Nanobody variants against a Bacillaceae DUF1617 family protein

The target, a DUF1617 family protein from Bacillaceae: MKIAIENGKLVGCISVLEKLQIKGLKSIHRTRLANILIENLKRVSKEEEQLKKDHSKKDEKGEAIVIDGKYDVEDMDALKEDMDKFLKETVVIEGGDSPVFLKSVKQSLEESEVEWVGKESYDYAYLYEAFENSENPKEENK

The starting nanobody (VHH), numbered sequentially along the chain: QVQLVESGGGLVQVGGSLRLSCVVSGSDDDLLLMGWYRQAPGKRREMVADILSPSLIDYAGSVKGRFTISRDNAKKTSYLQMNNVKPEDTGVYYCRLLQDRFYWGQGTQVTVSS

Folding the sequences together gives this model.
Amino acid sequence: MKIAIENGKLVGCISVLEKLQIKGLKSIHRTRLANILIENLKRVSKEEEQLKKDHSKKDEKGEAIVIDGKYDVEDMDALKEDMDKFLKETVVIEGGDSPVFLKSVKQSLEESEVEWVGKESYDYAYLYEAFENSENPKEENK
Amino acid sequence: QVQLVESGGGLVQVGGSLRLSCVVSGSDDDLLLMGWYRQAPGKRREMVADILSPSLIDYAGSVKGRFTISRDNAKKTSYLQMNNVKPEDTGVYYCRLLQDRFYWGQGTQVTVSS
Repeated sequence: MKIAIENGKLVGCISVLEKLQIKGLKSIHRTRLANILIENLKRVSKEEEQLKKDHSKKDEKGEAIVIDGKYDVEDMDALKEDMDKFLKETVVIEGGDSPVFLKSVKQSLEESEVEWVGKESYDYAYLYEAFENSENPKEENK
Repeated sequence: QVQLVESGGGLVQVGGSLRLSCVVSGSDDDLLLMGWYRQAPGKRREMVADILSPSLIDYAGSVKGRFTISRDNAKKTSYLQMNNVKPEDTGVYYCRLLQDRFYWGQGTQVTVSS
């Protein structure tokens, strides 16, 4: 079982996992997935910073110029385009040949008695569909 | 020991402004995700805003365009600027930090009066 989560959706997925009212082994499995997503969020933060630096004007030494605590971005539209693509890139989480913890988390999402409201309901749906897509991959050419 | 302390709550008139602050202590590491949640009387705690960086900010629909989250990493502080407040903004506002796990502050009361 493999689930794919967009870089820009990691925060919402972590928040949904945190709100699950579960205990015991189910909670261990939820925490295991949450920790994997948190490590990826740390990576995303570092890569976003590097993307901003790469789009910044450079000084004589080749270092990114900072004005008032912000990078002096050379082309804001170019940065926005790259950032949008970056945030839509996915991280893939694999359970290997024995995906017990991913199946456990999916079951906890299905059985959850949490009332998801507003943005939470969209984040829940996104995470749940990531599990559904891993079991029923979409047809090619869409 | 990681601790989160909110401040800046109080009474504010409808249409007015208020700025909340959350100071994080007890962590030497760079802070990851900072956020604000709120709980109105008789309602569930709900997300208001999350910030990972200036380009990774998320708002609840009910506050978008009126509230602004920001952070000062050197001071390990997040801010929630509340503008054009409405009666439905009344509640206890909680700071949240995601680092190695979730940490919560004790909350600060915001009361919007006419």

All structures and binding outcomes described here were computed predictions, with no affinity measurements behind them.

The first variant, p.Leu56Arg in CDR2, scored below the starting sequence, which stayed as the working design. The nanobody's Leu56 had rested against target residues Glu48 and Leu87. Arginine could in principle pair with that glutamate, but the variant had no reliably modelled binding position, so its contacts could not explain the result.

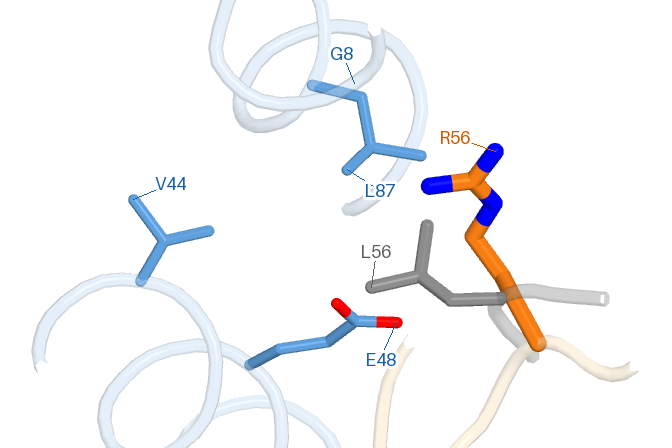
The p.Leu56Arg mutation, with the old side chain in gray, the new one in orange, and target residues Gly8, Val44, Glu48 and Leu87 in blue. The close-ups each come from a single predicted structure, whose polar contacts are dashed; the discussion ignores those that don't recur across predictions.

With p.Ser53Asn, also in CDR2, predicted binding was reduced. The serine had formed a hydrogen bond to the target's Glu48. Asparagine can also donate hydrogen bonds, but its longer side chain may have fitted the space poorly. The modelled complex was too uncertain to check this.

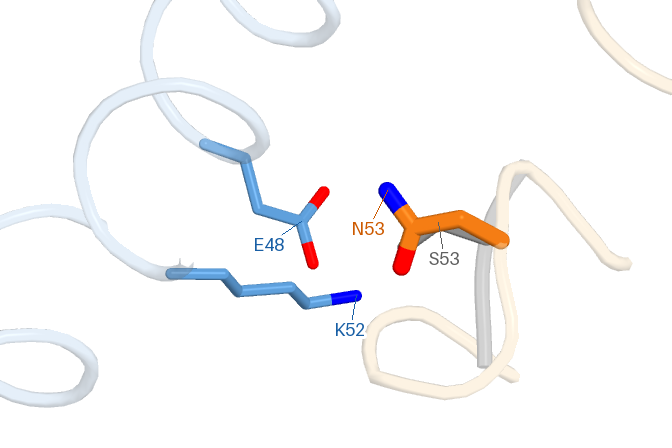
The p.Ser53Asn variant laid onto the working design's pose, beside target Glu48 and Lys52.

The CDR2 mutation p.Asp58Pro underperformed in silico. Asp58 had lain against the target's Lys119 and formed a salt bridge with it, whereas the proline variant could not be placed with confidence. Proline removes the negative charge and restricts the backbone, and either effect could have been responsible.

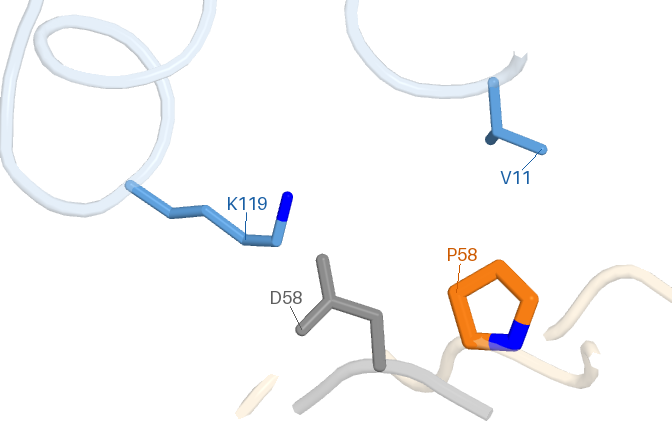
The site of p.Asp58Pro, with target Val11 and Lys119.

The pair p.Leu33Phe/p.Phe102Leu was predicted to impair binding. Leu33 in CDR1 had touched target Val11, while Phe102 in CDR3 had covered target Ile14 and Glu18. No dependable arrangement emerged after the exchange. Both positions stayed hydrophobic, which suggested that size and shape mattered, although neither mutation could be blamed individually.

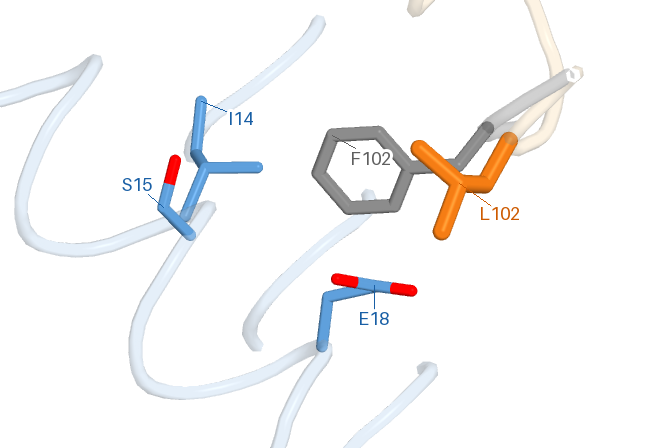
The p.Phe102Leu mutation overlaid on the working design's pose, near target Ile14, Ser15 and Glu18.

Within CDR3, p.Gln99Trp/p.Phe102Met scored below the working design. Gln99 had only grazed the target's Ile38, and the new contacts were unresolved. Methionine may have been a poor substitute for the flat ring against target Ile14 and Glu18, or tryptophan may have been too bulky for the edge of the interface.

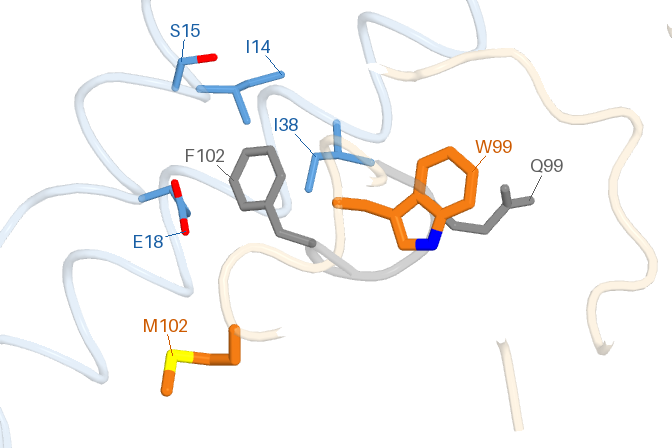
The p.Gln99Trp/p.Phe102Met variant laid onto the working design's pose, with target Ile14, Ser15, Glu18 and Ile38.

Combining p.Asp50Asn/p.Ser53Val in CDR2 reduced predicted binding. Asp50 had made marginal contact with target Val11, and asparagine removed its charge. Valine lacked the hydroxyl through which Ser53 had bonded to target Glu48. The nanobody's placement became uncertain, and the two effects could not be separated.

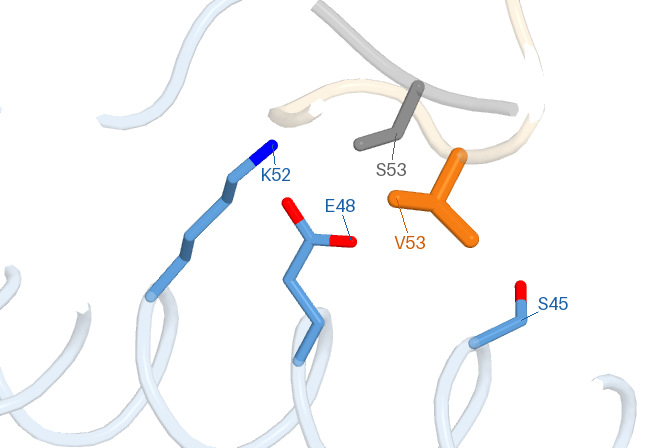
The p.Ser53Val mutation superimposed on the working design's pose, beside target Ser45, Glu48 and Lys52.

The CDR3 variant p.Asp100Gly underperformed the working design in silico. The aspartate had merely brushed target Asn35 and Ile38, so direct contacts explained little. Glycine may have made the loop too flexible, but there was no trustworthy model of the complex to support that inference.

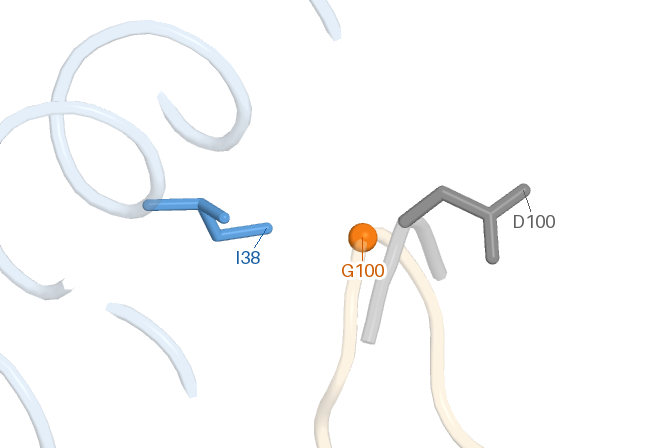
The site of p.Asp100Gly, with target Ile38.

Predicted binding was reduced by p.Leu98Lys in CDR3. Leu98 had nestled against the target's Ile14 and Ile38, and the lysine variant found no well-defined position. Burying a charge against two hydrophobic side chains is usually costly, which offered a likely reason.

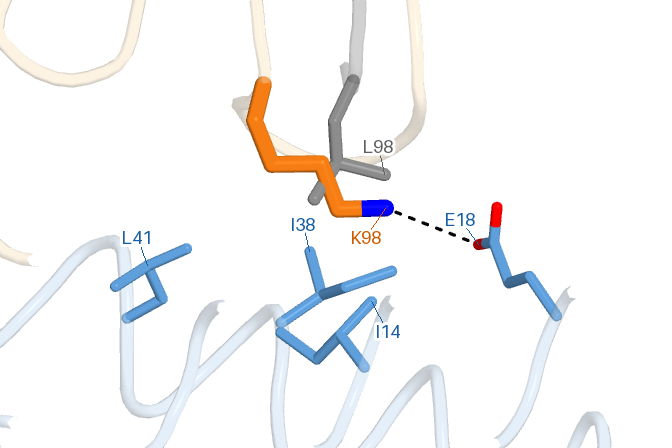
The p.Leu98Lys mutation among target Ile14, Glu18, Ile38 and Leu41.

The combination p.Ser53Asn/p.Phe102Tyr scored below the working design. It altered both the serine bonded to target Glu48 and the ring lying on target Ile14 and Glu18, and it left the interface undefined. The asparagine had already underperformed alone, and adding tyrosine did not rescue it.

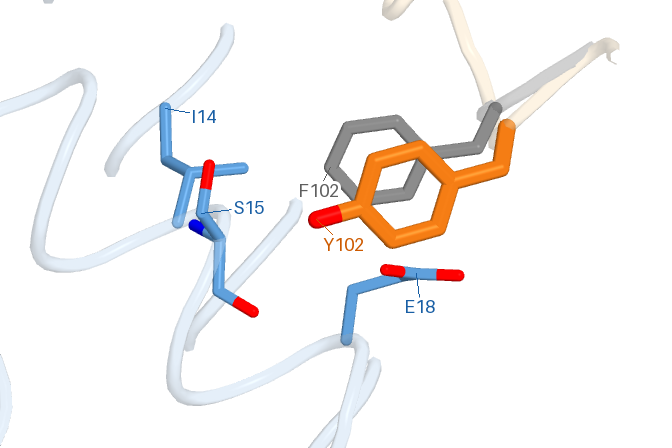
The p.Phe102Tyr mutation of the double variant, laid onto the working design's pose near target Ile14, Ser15 and Glu18.

Next, p.Asp29Ser/p.Leu56Arg was predicted to impair binding. Asp29 in CDR1 had made no persistent contact with the target, while Leu56 had leaned on target Glu48 and Leu87. As with the arginine alone, no convincing binding arrangement appeared, so removing the CDR1 charge did not compensate.

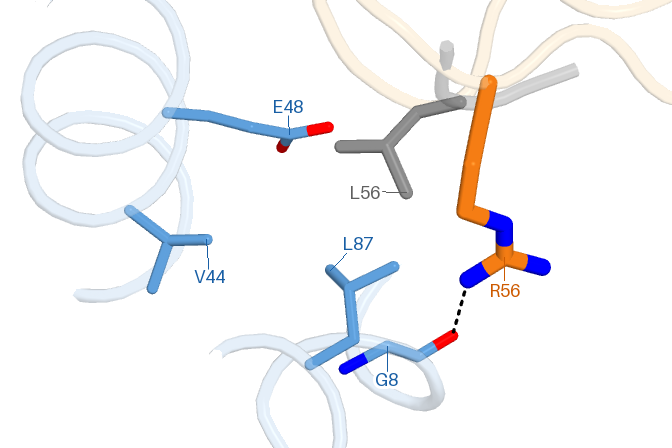
The p.Leu56Arg mutation of the double variant, with target Gly8, Val44, Glu48 and Leu87.

On its own, p.Phe102Tyr underperformed in silico. It added just a hydroxyl to the ring that had rested on target Ile14 and Glu18, yet the complex could no longer be modelled reliably. The site may have lacked room or a bonding partner for that polar group.

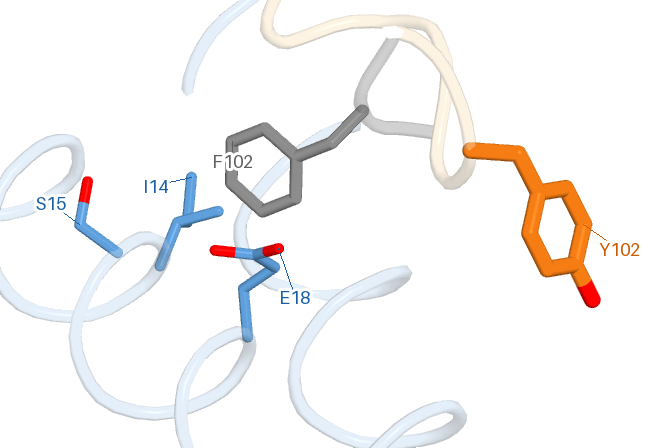
The single p.Phe102Tyr variant overlaid on the working design's pose, with target Ile14, Ser15 and Glu18.

The CDR2 pair p.Pro54Glu/p.Leu56Arg scored far above the starting sequence and became the working design. Arg56 kept the leucine's contacts with target Glu48 and Leu87 and added a salt bridge to Glu48. Arginine suited these neighbours chemically, having a hydrocarbon stem for packing and a positive tip for the acid. Meanwhile, the nanobody's Ser53 lost its hydrogen bond to the same glutamate.

The nanobody's Pro54 had lightly touched target Lys52, and Glu54 made no lasting target contact. Because Arg56 had underperformed alone, the change at position 54 evidently mattered, perhaps because removing proline let the loop position the arginine. Glu54 was not tested alone, so the arginine's share of the gain was unknown.

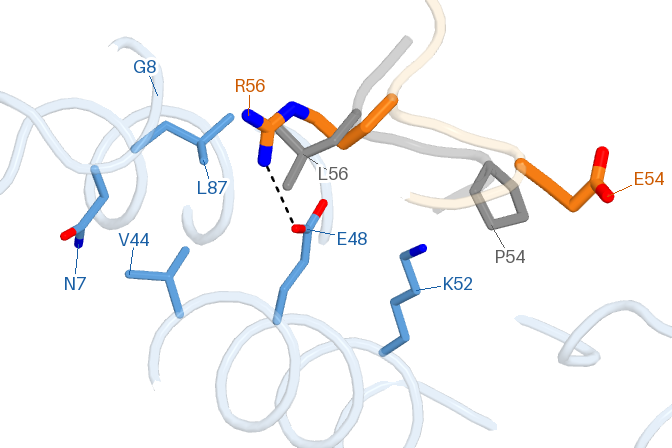
The p.Pro54Glu/p.Leu56Arg mutations, with target Asn7, Gly8, Val44, Glu48, Lys52 and Leu87.

On this new background, p.Leu33Pro/p.Phe102Tyr greatly reduced predicted binding. The original side chains had met target Val11, Ile14 and Glu18, and the variant had no credible placement. Tyrosine had already been unfavorable in the starting sequence, and proline may also have distorted CDR1 or lost the packing against Val11. Neither was kept.

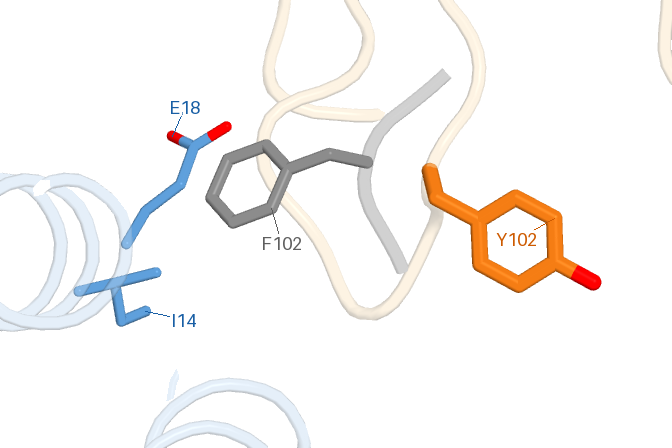
The p.Phe102Tyr mutation laid onto the working design's pose, beside target Ile14 and Glu18.

With p.Gln99Met in CDR3, predicted binding was improved, and the mutation joined Glu54 and Arg56 in the working design. Both glutamine and methionine only skimmed target Ile38 and Lys42, so the contacts did not explain the gain. A flexible, less polar side chain may have been more comfortable beside that isoleucine.

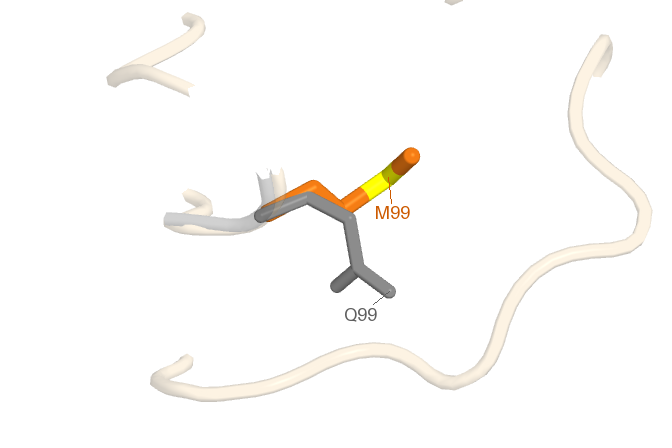
The p.Gln99Met mutation, with no target residue close enough to be drawn.

The CDR1 mutation p.Leu33Tyr scored far below the working design and was dropped. Tyrosine still contacted target Val11, but the interface changed elsewhere. In CDR3, Leu98 gained contact with target Leu41, and Phe102 with target Ser15. In CDR2, Leu52 lost contact with target Leu41, Ser53 lost a hydrogen bond it had by then formed to target Lys52, and Arg56 stopped packing against target Glu48. The larger ring may have tilted the nanobody toward CDR3 at the expense of CDR2.

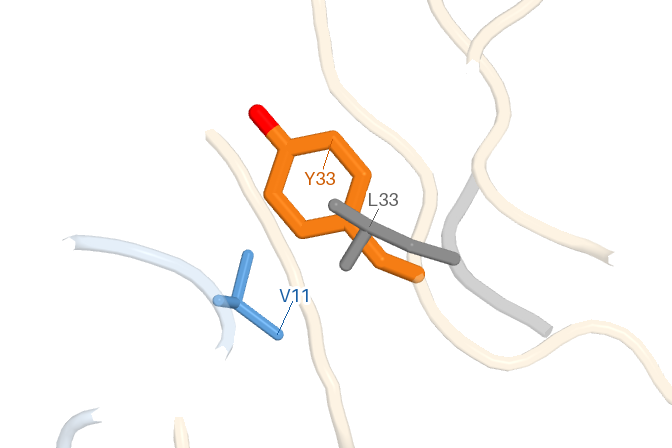
The site of p.Leu33Tyr, with target Val11.

The best design overall carried p.Pro54Glu/p.Leu56Arg/p.Gln99Met. It far outperformed the starting nanobody in silico, and its interface was predicted with confidence.

Its sequence was: QVQLVESGGGLVQVGGSLRLSCVVSGSDDDLLLMGWYRQAPGKRREMVADILSESRIDYAGSVKGRFTISRDNAKKTSYLQMNNVKPEDTGVYYCRLLMDRFYWGQGTQVTVSS

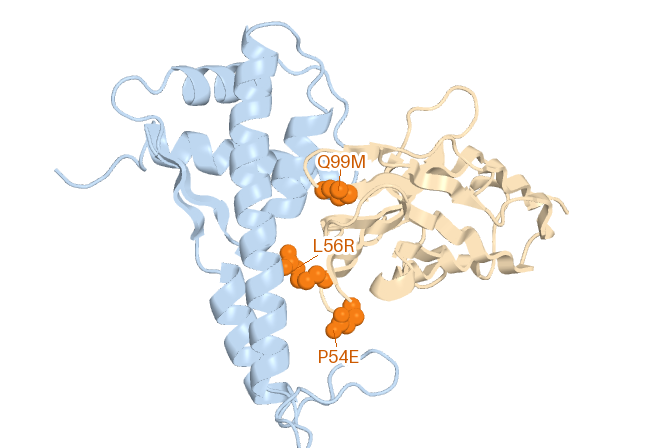
The final complex, with the target in pale blue, the nanobody in pale orange, and side chains that differ from the start as orange spheres.

For this target, the predictions favored closely fitted hydrophobic side chains against its helices. In the best design, nanobody Leu32 lay on target Leu41 and Lys42, Leu33 on Val11, Leu52 on Leu41, Leu98 on Ile14 and Ile38, and Phe102 on Ile14 and Glu18. Methionine was preferred to glutamine at the nanobody's peripheral position 99.

They also favored complementary charges and small hydrogen-bonding residues. Nanobody Asp58 paired with target Lys119, and Arg96 paired with target Glu18 while bonding to Ser15. Arg56 bridged to target Glu48, rested on Leu87 and bonded to the backbone of Gly8, but was favored only alongside p.Pro54Glu. Nanobody Ser53 and Ser55 both bonded to target Lys52. Positions 32, 52, 55 and 96 of the nanobody were never varied, so their roles rested on modelled contacts alone.

The nanobody changes to avoid, according to the predictions, were tyrosine at 33 or 102, lysine at 98, asparagine at 53, proline at 58 and glycine at 100. Positions 54, 99 and 100 hardly met the target yet still altered predicted binding, so the loop residues beside the main contacts also needed care.